# Reshaping a minibinder for YfcG

The target is the disulfide-bond oxidoreductase YfcG from Synechococcales.

Target sequence: MTITIYGGPQTRASMPRWYLEEKGIPYELVDIALSSGQNLQADFLSVNPFGKLPAMCDQSVTDAAGRPTTLFESGAILLHLAEHHGREATSSSEKSLISQWTHFANSTLAFAIFVPDQKTKILPRLLKQLNTQLSEGFLVGNTWGAADCAVTAYLAYIKLFFPNEDLSPYPQIDILIEETKRRPAYKKVMGIG

Starting binder: MKSNEELLQELLEKFDKALEESGADLGDFSVNDVADVMVILLESAKELGDVDKAVEEYMKKMQ

Structure prediction before any mutation:
Amino acid sequence: MTITIYGGPQTRASMPRWYLEEKGIPYELVDIALSSGQNLQADFLSVNPFGKLPAMCDQSVTDAAGRPTTLFESGAILLHLAEHHGREATSSSEKSLISQWTHFANSTLAFAIFVPDQKTKILPRLLKQLNTQLSEGFLVGNTWGAADCAVTAYLAYIKLFFPNEDLSPYPQIDILIEETKRRPAYKKVMGIG
Amino acid sequence: MKSNEELLQELLEKFDKALEESGADLGDFSVNDVADVMVILLESAKELGDVDKAVEEYMKKMQ
């Protein structure tokens, strides 16, 4: 395998793994033993100097000295996978849009879902606009890709954590979440049947 | 009874403490990874009817 995803024991590294599974990209999952401090050892710090998960090593993408690409931050990992393995991100404009959506997902959308005050005050406005965007198709280009992976991963958490949340004002999101739950790749990485 | 928000807060606090006692730290996880763990813990706590047991069972598997 040329791609290694580093995760913790019993963690899923679900966002980068979901993308890899959907695109049929081979990868190895390596567990970093957090309780023994393996994340703070020199071996792992050479992959992510901050010792945090997830991280990635890609042996197929090397610098001028032949060193493999190592990345941390799930959004950066997704953009890298999209550019080099995912048969998308074919223009600078598409790369910028994917970057926008992965940053939006990991910060703006995540906080709006998980911070209770923002869930009340901010999330409805985000869902209204996302519902419109998703009614027009995929977020970037004409196929499911890294932007959709990042945003949908967080949208799915809404129903996983708050099954009584009324999504009827946002029918495209509601449909998307239900379709996502049935995807073989999603079920595999989330451990649901 | 407790809302899912209250249950998730209690689960997160107990998971955070259990991680610290095991030598790990919650800050070593991404938000997405924490969310995935919390999905597992929430389902387990509802099935078992016991937040402490849910965290305890998860931590055994984590080792």

All structures and binding outcomes here are computational predictions rather than measurements.

## The helices and their hydrophobic partners

How do G23N and V39W affect the starting binder, whose loop residue Gly23 grazes target Leu34 and Ser35, and whose Val39, in helix 2, rests against target Tyr157, Leu160 and Phe161?

The mutant probably underperforms the start by far. It cannot be placed reliably on the target, so its contacts are unknown, though tryptophan may be too bulky for that hydrophobic patch.

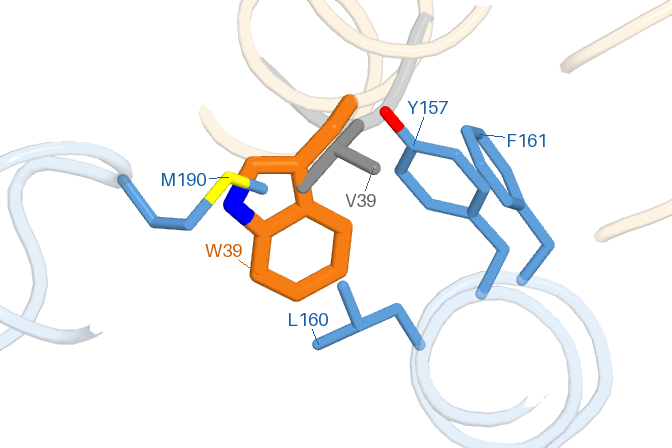
V39W is shown with the old side chain gray, the new one orange, and target Tyr157, Leu160, Phe161 and Met190 blue. Here and below, any dashes link polar atoms that lie close in one sampled model; only those that persist from model to model count as bonds in the text.

Binder Leu8, in helix 1, touches target Phe161 and Phe162, while Asp33, in helix 2, hydrogen-bonds to the target's Ala13 backbone. What do L8Q and D33W do to binding?

They are predicted to impair it, and no dependable binding geometry emerges. Glutamine may suit the aromatic rings poorly, or tryptophan may crowd the target loop.

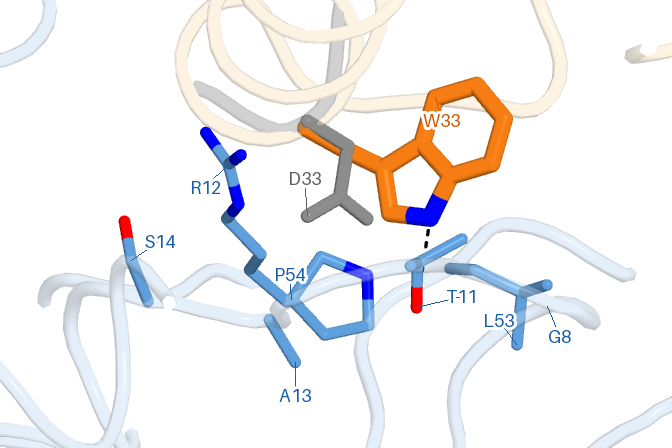
D33W appears with target Thr11, Ala13, Leu53 and Pro54.

Where does a mutant with L8D and D33E, altering those same contacts, land relative to the running best?

Below it, by prediction. Binder Glu33 lies against target Thr11, Leu53 and Pro54, but binder Asp8 hardly reaches the phenylalanines. Lost hydrophobic contact is a plausible cause.

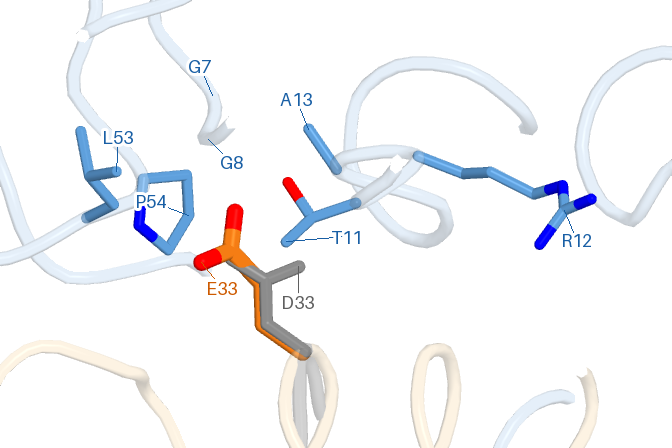
D33E is drawn among target Thr11, Ala13, Leu53 and Pro54.

Binder Phe29, in the loop, touches target Thr11 and Leu34, and Tyr58, in helix 3, contacts target Gln10 and hydrogen-bonds to its backbone. Would F29L and Y58F be expected to raise or lower binding?

Raise it, most likely, and this mutant becomes the running best. Binder Leu29 keeps both partners and adds target Leu53, while Phe58 stays against Gln10 without the hydroxyl's bond. Branched leucine may fit better between the target leucines, though either mutation could be responsible.

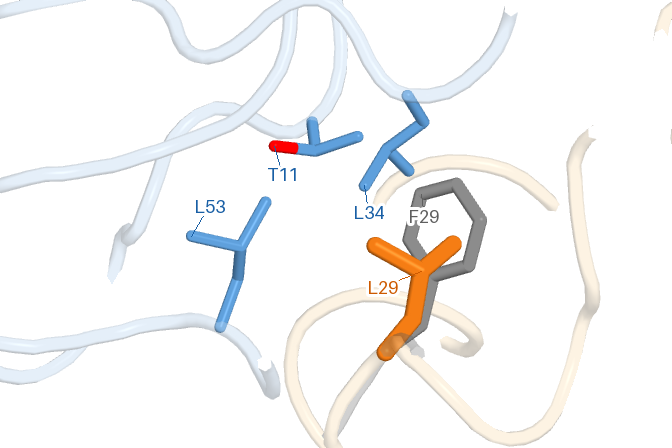
F29L sits beside target Thr11, Leu34 and Leu53.

Does L8Y with Q63L improve binding, given that binder Leu8 meets target Phe161 and Phe162 and the binder's terminal Gln63 has no steady partner?

No, a large regression is predicted. Binder Tyr8 adds target Phe114 and binder Leu63 reaches target Ser35, while binder Asp28 loses its hydrogen bond to target Asn39. These contacts do not readily explain so large a drop.

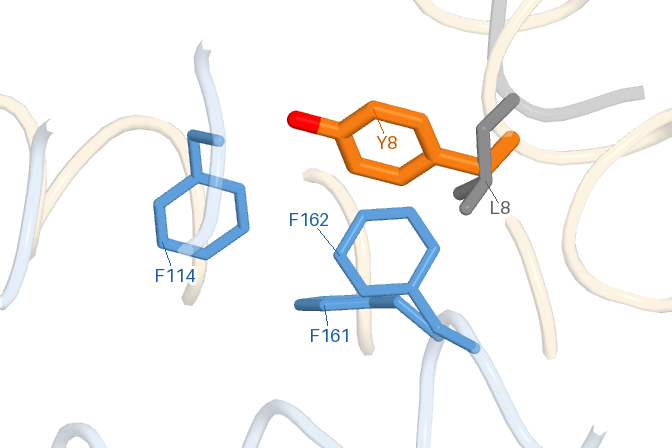
L8Y is shown with target Phe114, Phe161 and Phe162.

What follows from L8K, at that same aromatic patch, together with S30M, where the binder loop pairs backbone to backbone with target Leu53?

Predicted binding becomes much weaker, with no trustworthy placement. Every replacement tried for binder Leu8 adds polarity or charge, suggesting that the patch prefers a purely nonpolar partner, although none is tested alone.

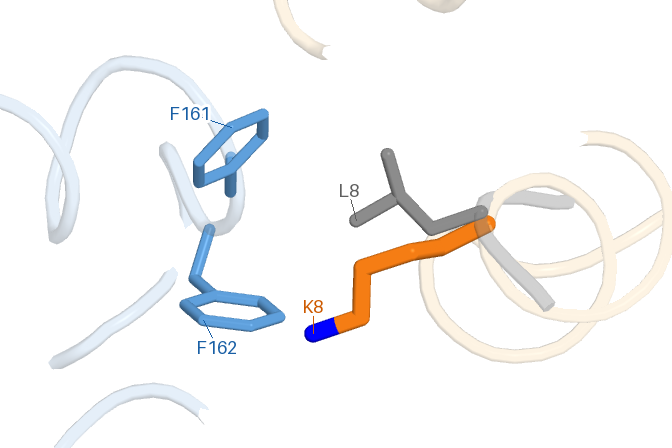
L8K, laid onto the earlier design's pose, appears with target Phe161 and Phe162.

## Helix 2 and the loop before it

Binder Asp33 touches target Thr11 and bonds to the Ala13 backbone, and binder Val39 meets target Tyr157, Leu160 and Phe161. How do D33E and V39L affect the design?

The mutant probably outperforms the running best, and both mutations carry forward. Binder Glu33 reaches target Pro54, and Leu39 keeps valine's partners. One extra carbon at each site may fill space better, but their contributions cannot be separated.

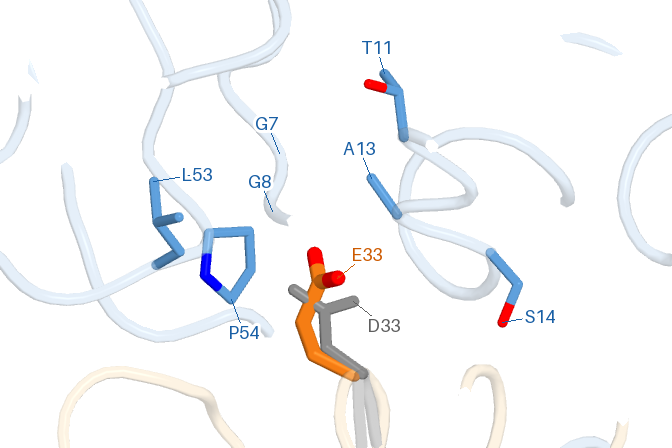
D33E is pictured near target Thr11, Ala13 and Pro54.

Binder Asp28 hydrogen-bonds to target Asn39 and the Leu53 backbone, while Ala35, in helix 2, nestles against target Phe114, Tyr157 and Phe161. What do D28N and A35M do to binding?

They impair modelled binding. Binder Asn28 keeps the backbone bond but trades target Asn39 for Leu34, and Met35 retains alanine's partners. Binder Gly27 and Val31 lose target Lys52 and Phe114, respectively, so the larger methionine may wedge the surfaces apart.

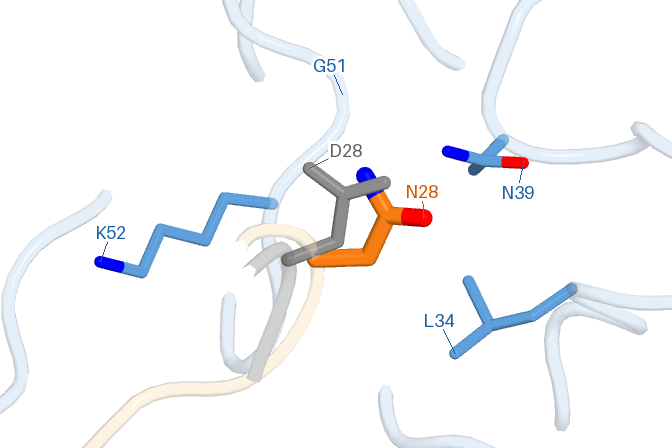
D28N appears with target Leu34, Asn39, Gly51 and Lys52.

Where does E33W with M62F land, given that binder Glu33 touches target Pro54 and Met62, in helix 3, touches target Pro9?

Far below the running best, by prediction. Binder Trp33 contacts target Gly8 and hydrogen-bonds to Thr11, while binder Phe62 moves to target Leu34. Binder Asp28 and Val31 lose target Asn39 and Phe114, respectively, perhaps because the rings shift the binder.

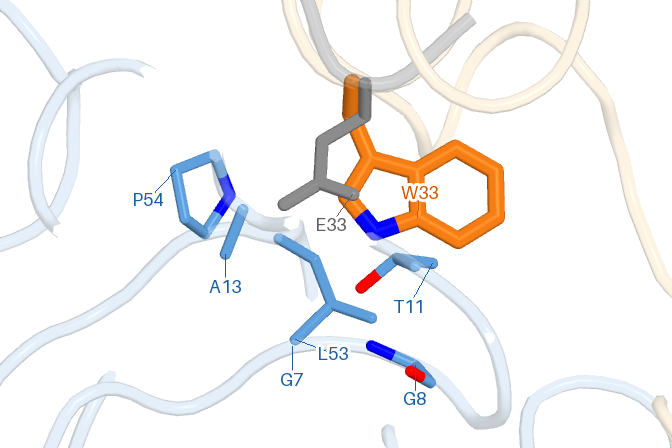
E33W is drawn beside target Gly8, Thr11 and Pro54.

Binder Leu29 now lies against target Leu34 and Leu53, and Lys61, in helix 3, against target Gln10. Would L29F and K61H be expected to raise or lower binding?

Lower it, most likely. Binder His61 keeps lysine's partner, but Phe29 exchanges target Leu53 for Thr11, and binder Asp28 loses target Asn39. This supports a preference for leucine at position 29 without isolating it.

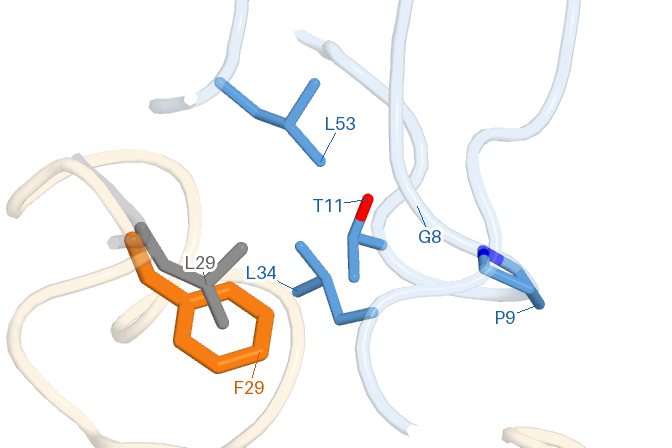
L29F is shown among target Thr11, Leu34 and Leu53.

Binder Glu5, in helix 1, touches target Phe162, while Asp36, in helix 2, contacts target Arg12 and hydrogen-bonds to Ser14 and Tyr157. Do E5I and D36Q improve binding?

No, the computed regression is large. Binder Ile5 keeps its partner, and Gln36 still bonds to both target side chains but leaves Arg12 for Thr11 and Met190. Binder Asn32 loses some hydrogen bonding too. A short, negative aspartate may better suit this polar site beside an arginine.

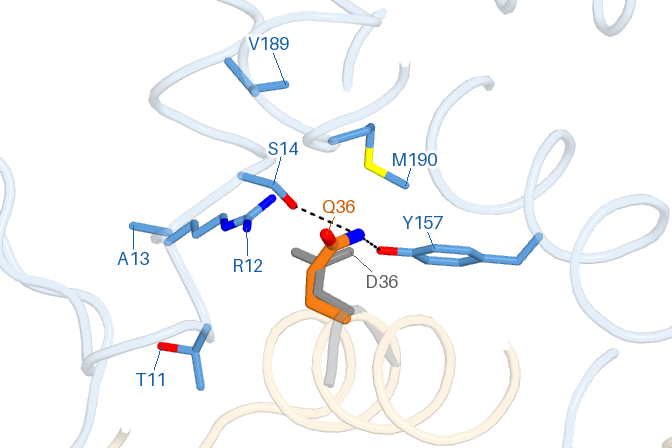
D36Q appears with target Arg12, Ser14, Tyr157 and Met190.

## Helix 3 and the surrounding contacts

What consequence do E5Q and M62L have, where binder Glu5 meets target Phe162 and binder Met62 meets target Pro9?

Predicted binding becomes weaker. Binder Gln5 holds its contact, while Leu62 shifts to target Gln10 and bonds through its backbone to target Ser35. Losing Pro9 may matter, as may binder Asp36 parting from target Arg12.

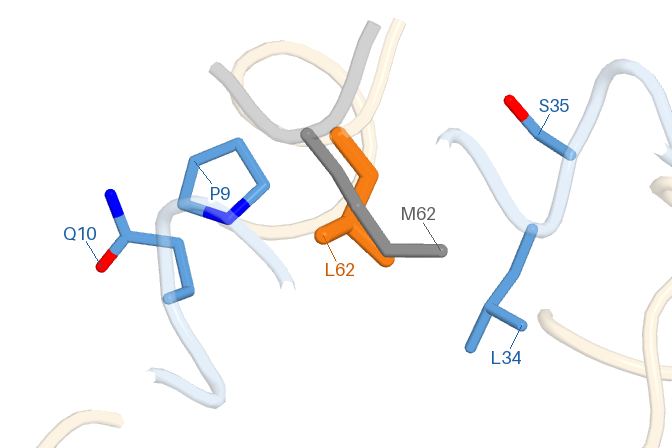
M62L is pictured with target Pro9, Gln10, Leu34 and Ser35.

Binder Ser22, in helix 1, skims target Ser35, and binder Phe58 leans on target Gln10. How does a mutant with S22R and F58T compare?

It probably matches the running best, which stays in place. Both new residues keep the old contacts, suggesting that position 58 does not require a ring.

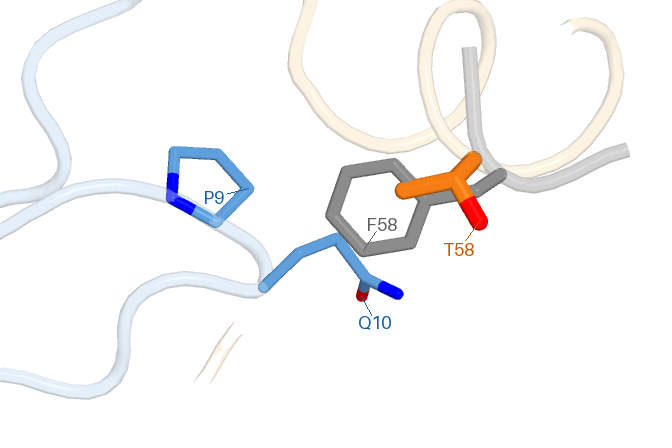
F58T sits near target Pro9 and Gln10.

Binder Asn32, in helix 2, hydrogen-bonds to target Ser14, Tyr157 and the Met15 backbone, while binder Met62 touches target Pro9. What do N32Y and M62Y do to binding?

They are predicted to impair it greatly. Binder Tyr32 adds contact with target Ala153 and Tyr154 but hydrogen-bonds only to Ser14, and binder Tyr62 adds target Leu34. Extra contact may be a poor substitute for asparagine's compact polar network.

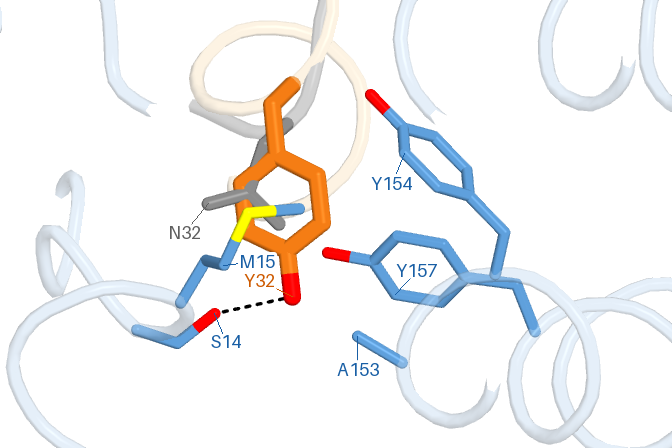
N32Y is drawn with target Ser14, Met15, Ala153, Tyr154 and Tyr157.

The binder's loop residue Gly27 bonds through its backbone to target Lys52, and Val37, in helix 2, has no lasting target contact. Where does G27D with V37I land?

Above the running best, by prediction, so both mutations stay. Binder Asp27 keeps the bond, and Ile37 brushes target Gln10 and Thr11. Binder Glu33 and Asp36 regain target Ala13 and Met190, respectively. Helix 2 may sit better, though the mutated residues' own contacts explain little.

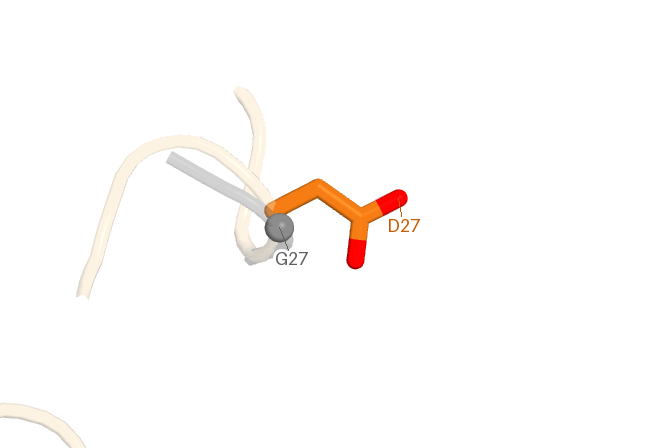
G27D is shown with no target residue close enough to draw.

## The whole interface

The overall best design carries G27D, F29L, D33E, V37I, V39L and Y58F, and is predicted to bind far better than the start.

Final binder: MKSNEELLQELLEKFDKALEESGADLDDLSVNEVADIMLILLESAKELGDVDKAVEEFMKKMQ

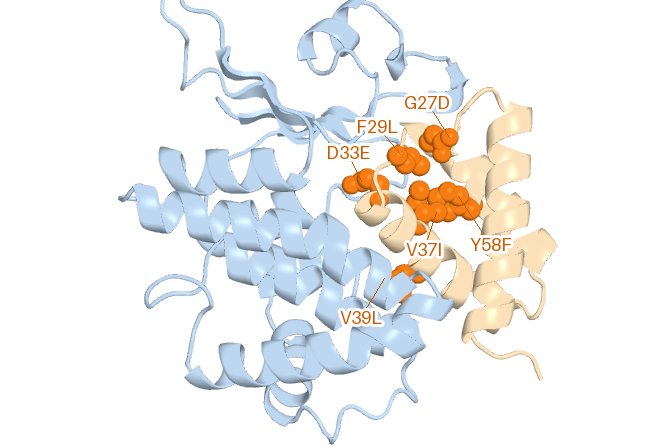
The final complex shows the target in pale blue, the binder in pale orange, and side chains changed from the start as orange spheres.

The predictions favor modest nonpolar side chains, binder Leu8, Ala35 and Leu39, against the target's aromatic patch around Phe161. Beside it, they favor compact hydrogen-bonding residues, binder Asn32 and Asp36, facing target Ser14 and Tyr157, with an acidic residue at binder position 33. The preferred binder loop keeps Asp28, Leu29 and its backbone pairing with target Leu53, while helix 3 keeps Met62 against target Pro9.

Because the mutations come in pairs, each preference is an inference. With that caution, the predictions favor avoiding polarity at binder position 8, large rings at 32, 33 and 39, and longer side chains at 35 and 36.